Client: The site I'm interested in has a histidine in a loop, flanked by an aspartate and an isoleucine. It belongs to heat shock protein beta-11 from termites.

The target sequence is: MGEVEELALESRGCVVSYSSSSCGSYDECSKIIDGQRNTYWCTTGLYPQVFILTFPNPVIISSVKIRSYFVRLISLEKSSAESPQRFEYVCETELDVTDHCHQVESLHEAKFIARHLRFTIKSGYDHICAVYRVEVHGVQNKSGGDEIRDDETDIPESVGLVTTPKRQAGRN

My starting minibinder is: SLAERIMEEIKGFSKEEFVEYVIEKISSGEPMDPDSYFSAEIVYYLKEEMGMTIEEMNAARRKIYKYVEENR

Predicted starting complex, target first:
């Protein structure tokens, strides 16, 4: 049984598998997952701006949070394919504008399985916005060959081994 | 490449000198497109070598776009 942990770190095997703004030999977009508080990726060019985070194996995600600057509309999509394709909509969020450098916002707090997450910044509050960090919390299935089961039920009890069900209104 | 030439030409510039440089280049058509001065390589240079903050880069970009709009 794995513990919930931060998954979106290069040290945990997460990579940026695509970025719409890449800078030759400077890997700016990987700064989103380098674990450093003050590094960031700036958008360049016109909206939309896109990046894809890819985990080494499918994971059970419980939350997605972003630390950013002047991002307005951002969408999240998921894929469980071996390569980053066949994306499915998860959510779209309009972040508030702030007087400070940093927006800290929860994008999603329900469980789902994914190997790839695609973030699309559809608009910002200025020409350039930035992402400092994306935090993905969940359970990583790295070794041991364990099978992850998606036994969904609105019944909140556990009779035996419990896989985490989809949690929309499951408790209410 | 154009980004490489621009980066070589702005070497050692202050933040204000960059804005003046871009306006001068646009006015002489070398090139006229303001987006040419904010490619990924140039933004990296402004950020890491010139030490521009995001707010400063946005202010510079707004000044340049305003110039282009006023001089069309």
């Amino acid at each position: 049984m794995g513990e919930v942990e931060e998954l979106a770190l290069e040290s945990r095997g997460c990579v940026v598998s695509y970025s719409s703004s890449s800078c030759g030999s400077y890997d700016e977009c990987s700064k989103i997952i380098d674990g450093q508080r003050n590094t960031y990726w700036c958008t360049t060019g016109l909206y939309p701006q896109v990046f894809i985070l890819t985990f080494p194996n499918p994971v059970i995600i419980s939350s997605v949070k972003i630390r950013s600057y002047f991002v307005r509309l951002i969408s999240l999509e998921k894929s469980s394919a071996e390569s980053p394709q066949r994306f499915e909509y998860v959510c779209e969020t309009e972040l508030d504008v702030t007087d400070h450098c940093h927006q800290v916002e929860s994008l999603h707090e329900a469980k789902f399985i994914a190997r790839h997450l695609r973030f699309t910044i559809k608009s910002g509050y200025d020409h350039i916005c930035a992402v400092y960090r994306v935090e993905v919390h969940g359970v990583q299935n790295k070794s041991g060959g364990d099978e992850i089961r998606d036994d969904e039920t609105d019944i909140p009890e556990s009779v035996g081994l419990v896989t985490t069900p989809k949690r929309q209104a499951g408790r209410n | 490449s154009l980004a490489e030439r621009i980066m070589e030409e702005i070497k050692g510039f202050s933040k204000e000198e960059f804005v003046e440089y871009v306006i001068e280049k646009i006015s002489s058509g070398e090139p006229m497109d303001p987006d040419s001065y904010f490619s990924a390589e140039i933004v990296y240079y402004l950020k890491e070598e010139m030490g521009m903050t995001i707010e400063e880069m946005n202010a510079a970009r707004r000044k340049i776009y305003k110039y282009v709009e006023e001089n069309r």

Consultant: That is target His127, between Asp126 and Ile128, and it faces binder helix 5. Binder helix 4 reaches target Cys23, Glu28 and Lys31. Every structure and binding outcome I describe comes from computation, not measurement. Each mutant is compared with the parent sequence, meaning the best design so far.

Client: Binder Glu41 in helix 4 touches target Cys23, while Glu56 in helix 5 has no steady contact. Does Glu41Arg + Glu56Asp leave the target bound more firmly?

Consultant: Yes, more firmly in the prediction, so this becomes the parent sequence. Arg41 keeps target Cys23 and adds Tyr26, while binder Arg61 gains a hydrogen bond to target His127. A positive charge may suit the area near target Asp27 and Glu28, though neither replacement is tested alone.

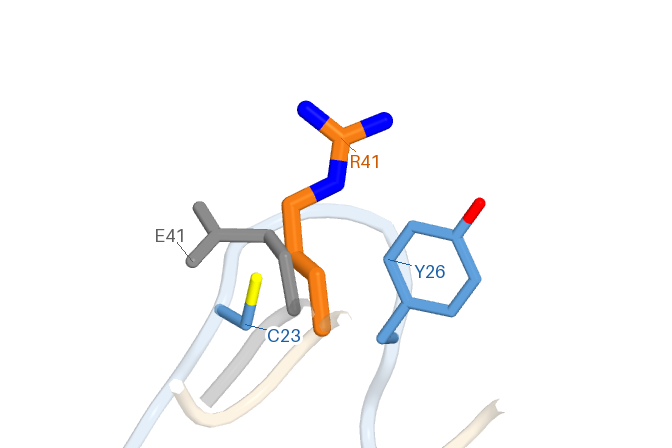
Glu41Arg beside target Cys23 and Tyr26, with the old side chain gray, the new one orange and target residues blue. Only one of the repeated predictions is pictured each time, with dashes for its possible hydrogen bonds; the discussion ignores those that don't recur across predictions.

Client: Binder Tyr44 in helix 4 rests on target Tyr26 and Glu28. Asn58 in helix 5 touches target Asp126 and hydrogen-bonds to the Ile128 backbone. Does the binder attach better after Tyr44Ala + Asn58Lys?

Consultant: No, it is predicted to attach far less well, with no reliable placement on the target. Alanine removes a broad ring and lysine replaces a short amide, so both helices probably lose support.

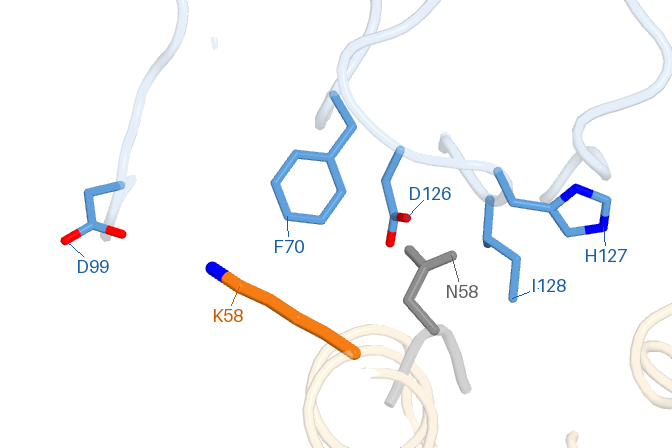
Asn58Lys with target Phe70, Asp126, His127 and Ile128.

Client: Binder Glu55 in helix 5 hydrogen-bonds to target Tyr69 and His100, and Asn58 holds the Ile128 backbone. Does Glu55Asn + Asn58Met improve binding?

Consultant: No, it is predicted to bind worse. Asn55 keeps the bond to target Tyr69 but loses His100. Met58 spreads onto target Tyr69 and Phe70, yet its side chain cannot make the backbone bond. The extra packing apparently fails to repay the lost polar contacts.

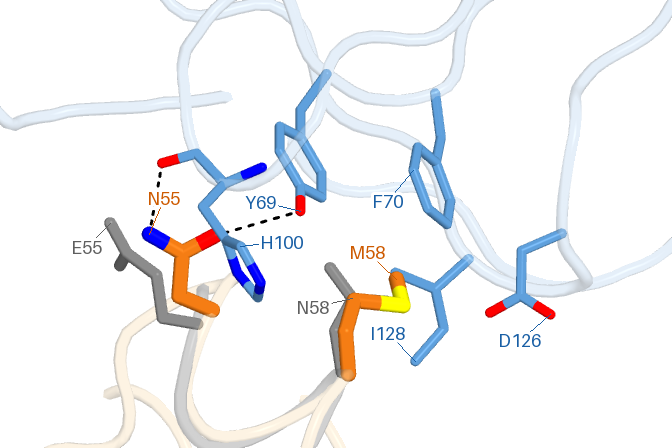
Asn58Met and Glu55Asn near target Tyr69, His100 and Ile128, with the old binder laid onto the new pose.

Client: Binder Arg61 in helix 5 hydrogen-bonds to target His127 and touches Ile128. Phe13, in a loop, and Glu49, in helix 4, make no lasting contact. Does Phe13Met + Glu49Asp + Arg61Tyr make the association less stable?

Consultant: No, the modelled association becomes much more stable, and this is the new parent sequence. Tyr61 lies against target Gly45, His127 and Ile128, and binder Asp35 now meets target Leu46. A flat ring may cover these loops better than a flexible arginine, although the other replacements could contribute.

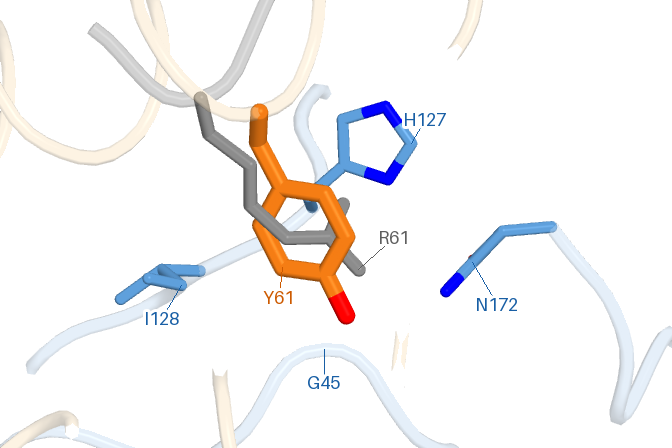
Arg61Tyr with target Gly45, His127 and Ile128.

Client: Alongside that ring, binder Met57 in helix 5 also touches target Ile128. Can I order Met57Val + Tyr61Ser without losing binding?

Consultant: No, predicted binding drops sharply. Val57 still touches target Ile128, and Ser61 hydrogen-bonds to His127 but reaches neither Gly45 nor Ile128. This suggests that covering the surface matters more than bonding to the histidine.

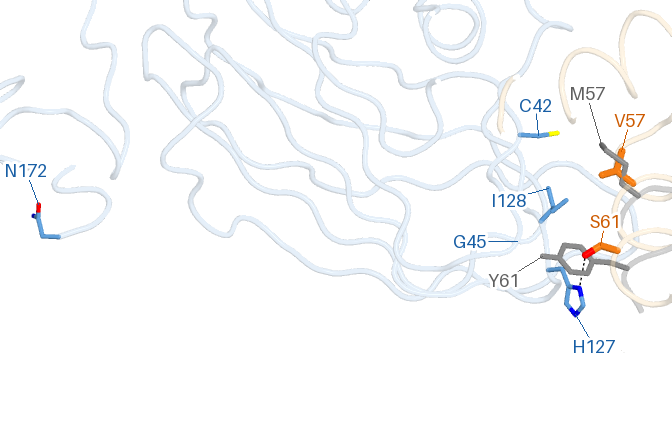
Tyr61Ser and Met57Val with target Gly45, His127 and Ile128.

Client: Binder Arg41 and Tyr44 both meet target Cys23, with Tyr44 also on Glu28. Arg62 in helix 5 forms a salt bridge with target Asp126. What would you anticipate from Arg41Met + Tyr44Leu + Arg62Asn?

Consultant: A large predicted decline. Met41 only grazes target Cys23, Leu44 shifts to Tyr26, and Asn62 offers Asp126 just a hydrogen bond. Weaker packing and the missing charge pair are both plausible causes.

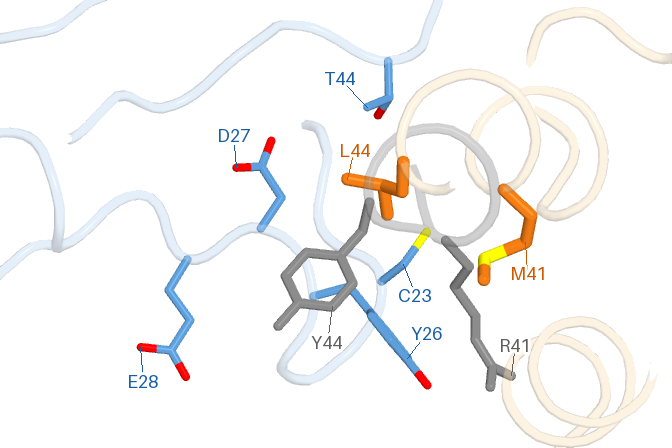
Tyr44Leu and Arg41Met with target Cys23, Tyr26 and Glu28.

Client: Binder Val43 in helix 4 sits against target Cys42, and Asn58 bonds to the backbone of target His127 and Ile128. Is the target held more firmly with Val43Leu + Asn58Pro?

Consultant: No, far less firmly by prediction, and no convincing complex emerges. Proline cannot supply those bonds and tends to disrupt a helix, while the larger leucine may add crowding.

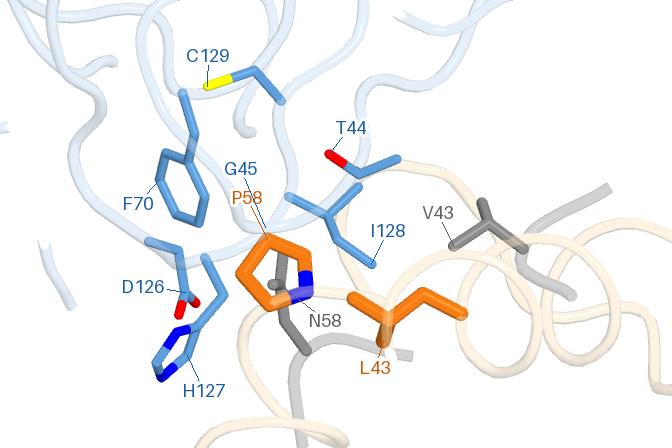
Asn58Pro and Val43Leu overlaid on the earlier pose, near target Thr44, His127 and Ile128.

Client: Binder Ile54 in helix 5 nestles against target Tyr40, Tyr69 and Ala130. Arg41 touches target Cys23, and Asn58 holds the histidine loop. Does the binder attach better with Arg41Met + Ile54Trp + Asn58Trp?

Consultant: No, it is expected to attach far less well, and its position is uncertain. Two tryptophans a helical turn apart may be too bulky for this face, besides displacing the asparagine.

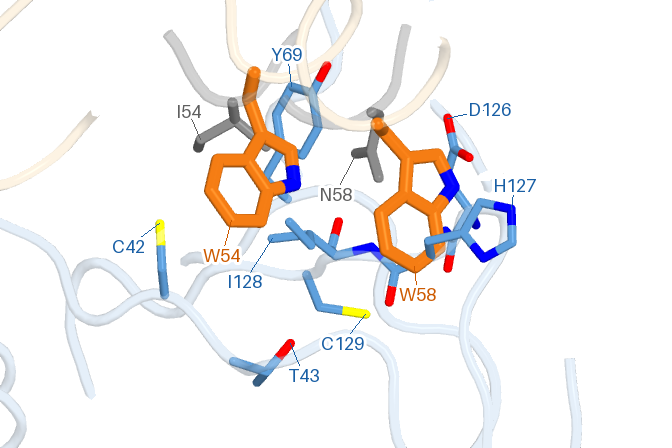
Ile54Trp and Asn58Trp overlaid on the earlier pose, near target Cys42, Tyr69 and Ile128.

Client: Binder Asn58 and Tyr61 both contact target His127 and Ile128. Does Asn58Phe + Tyr61Arg make it bind better?

Consultant: No, predicted binding is far worse, without a trustworthy pose. Earlier designs dock with Arg61, so I suspect Phe58, which has no polar group for the target backbone. Giving up the tyrosine probably costs something too.

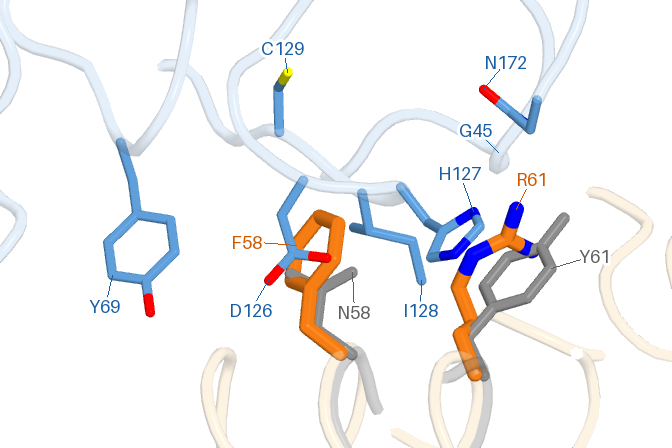
Asn58Phe and Tyr61Arg overlaid on the earlier pose, near target Gly45, His127 and Ile128.

Client: Binder Asp35 in helix 3 touches target Leu46, and Ile54 lies among target Tyr40, Tyr69 and Ala130. Does Asp35Trp + Ile54Gln destabilize the association?

Consultant: Yes, the computed association is much less stable, with no dependable docking arrangement. Glutamine puts a polar amide into a largely hydrophobic patch, a likely penalty, though the bulk of Trp35 may also interfere.

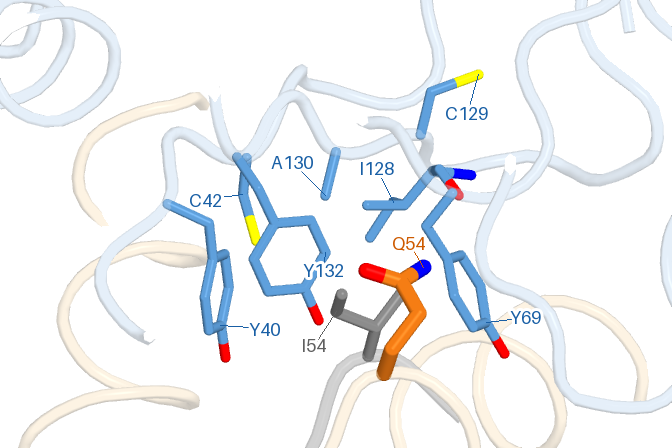
Ile54Gln overlaid on the earlier pose, among target Tyr40, Tyr69 and Ala130.

Client: Neither binder Met7 in helix 1 nor Ser36 in helix 3 steadily touches the target. Can I order Met7Leu + Ser36Ala without worrying about binding?

Consultant: Yes, predicted binding improves, making this the parent sequence. Both positions stay off the interface, so their contacts don't explain the gain. Binder Ile54 leaves target Tyr40 and adds Ile128 and Cys129. Leucine and alanine favor helices and may subtly settle the fold.

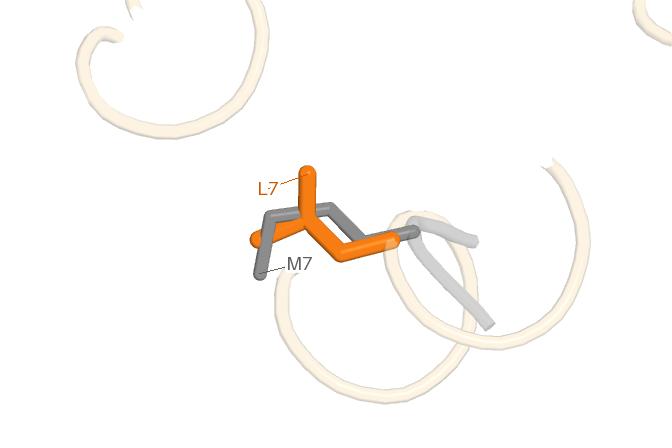
Met7Leu, with no target residue close enough to be drawn.

Client: Binder Glu48 in helix 4 pairs with target Lys31, though it lies near Glu28. Thr53, in a loop, brushes target Tyr40, and Ile54 contacts target Tyr69, Phe70 and Ile128 through Ala130. What do you expect from Glu48His + Thr53Ser + Ile54Trp?

Consultant: A steep predicted decline. His48 hydrogen-bonds to target Tyr40, Ser53 has no steady contact, and Trp54 reaches target Tyr40, Cys42 and Tyr132. But the salt bridge to target Lys31 disappears, as does the one from binder Lys47 to target Glu28. Those losses may outweigh what the larger ring adds.

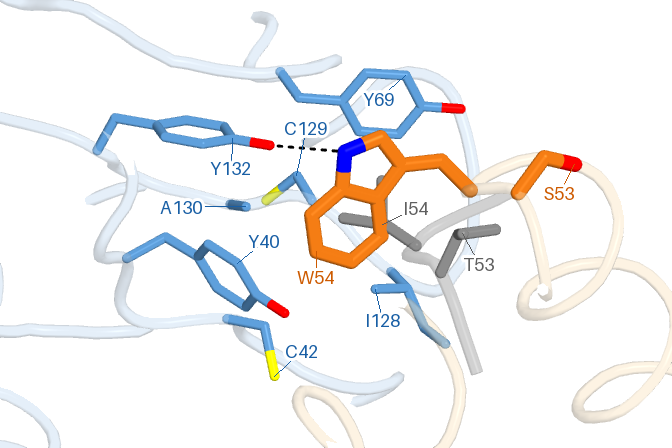
Ile54Trp and Thr53Ser with target Tyr40, Tyr69 and Tyr132.

Client: Binder Ala40 in helix 4 sits against target Ser21 and Cys23, while Tyr61 covers target Gly45, His127 and Ile128. Does Ala40Leu + Tyr61Gln give a firmer hold?

Consultant: No, the predicted hold is far weaker, and the binder cannot be placed reliably. Leucine may be too large for alanine's spot, and glutamine lacks the ring's broad face.

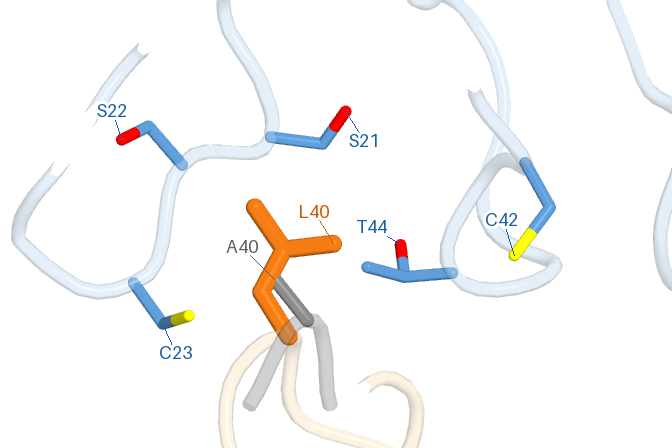
Ala40Leu with target Ser21, Ser22 and Cys23.

Client: Binder Phe38 in helix 3 skims target Thr44 and Ile128, Arg41 touches target Cys23, and Glu55 hydrogen-bonds to target Tyr69. Does attachment improve after Phe38Tyr + Arg41Tyr + Glu55Asp?

Consultant: No, modelled attachment is much poorer. Tyr38 rests on target Ile128, Tyr41 meets Cys23 and Gly24, and Asp55 keeps the Tyr69 bond. Binder Ile54 slips off target Ile128 and Cys129, but the contacts don't really explain so large a loss.

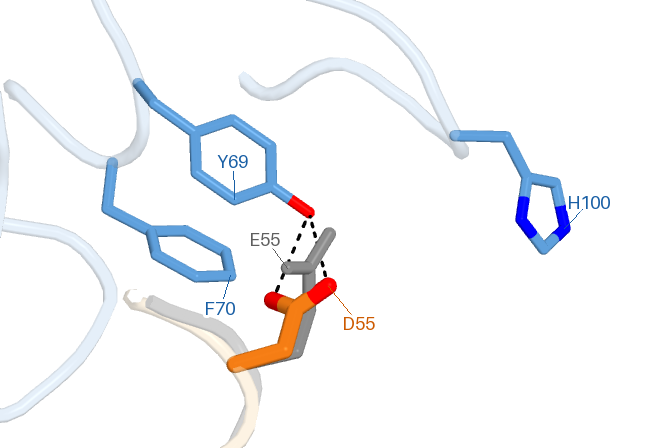
Glu55Asp with target Tyr69, Phe70 and His100.

Client: Binder Ser39, in a loop, lightly touches target Thr44. Asn58 bonds to the histidine loop's backbone, and Arg62 pairs with target Asp126. Does Ser39Thr + Asn58Lys + Arg62Tyr help binding?

Consultant: No, computed binding is far worse, with no credible pose. Lysine might seem suited to target Asp126, but it probably cannot reproduce asparagine's backbone bonds, and tyrosine cannot form the salt bridge.

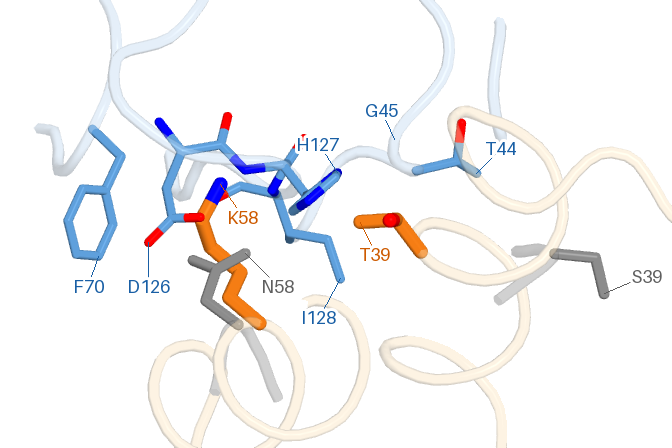
Asn58Lys and Ser39Thr overlaid on the earlier pose, near target Thr44, Asp126 and Ile128.

Client: Binder Ala40 touches target Ser21 and Cys23, Glu55 bonds to target Tyr69, and Arg62 pairs with target Asp126. Does Ala40Asp + Glu55Pro + Arg62Lys make the association less stable?

Consultant: Yes, much less stable in the prediction. Asp40 gains hydrogen bonds to target Ser22 and Cys23, and Lys62 preserves the salt bridge. However, Pro55 loses the bond to target Tyr69, and binder Lys47 loses its bond to the target Tyr40 backbone. Helix strain from proline or a partly buried aspartate could be responsible.

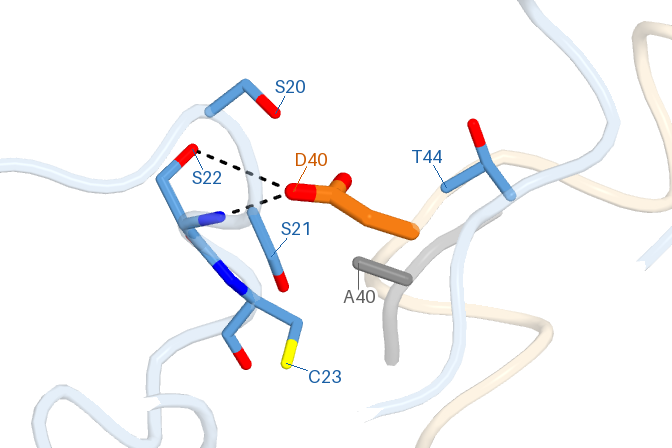
Ala40Asp with target Ser21, Ser22, Cys23 and Thr44.

Client: Which design comes out best overall?

Consultant: It carries Met7Leu + Phe13Met + Ser36Ala + Glu41Arg + Glu49Asp + Glu56Asp + Arg61Tyr. It is predicted to bind far better than the start, with a confidently modelled interface.

Its sequence is: SLAERILEEIKGMSKEEFVEYVIEKISSGEPMDPDAYFSARIVYYLKEDMGMTIEDMNAAYRKIYKYVEENR

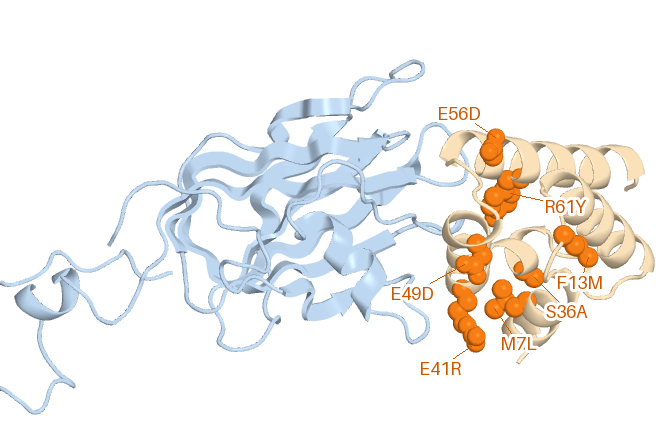
The whole final complex, with the target pale blue, the binder pale orange and side chains that differ from the start as orange spheres.

Client: So what does this target want from a binder?

Consultant: On binder helix 5, the predictions favor a compact hydrophobic residue at 54 against target Tyr69, Ile128 and Ala130, and asparagine at 58 for the His127 and Ile128 backbone. They favor tyrosine at 61 across target Gly45 and His127, glutamate at 55 for Tyr69, and a positive charge at 62 for Asp126.

On binder helix 4, they favor small Ala40 and long Arg41 by target Cys23, Val43 against Cys42, and aromatic Tyr44 over Glu28. Binder Lys47 and Glu48 complement target Glu28 and Lys31.

They disfavor replacing binder Asn58, shrinking the rings at 44 or 61, enlarging 40 or 54, putting proline in helix 5, and trading salt bridges or backbone bonds for extra packing. Because the replacements all come in combinations, each single-position preference remains an inference.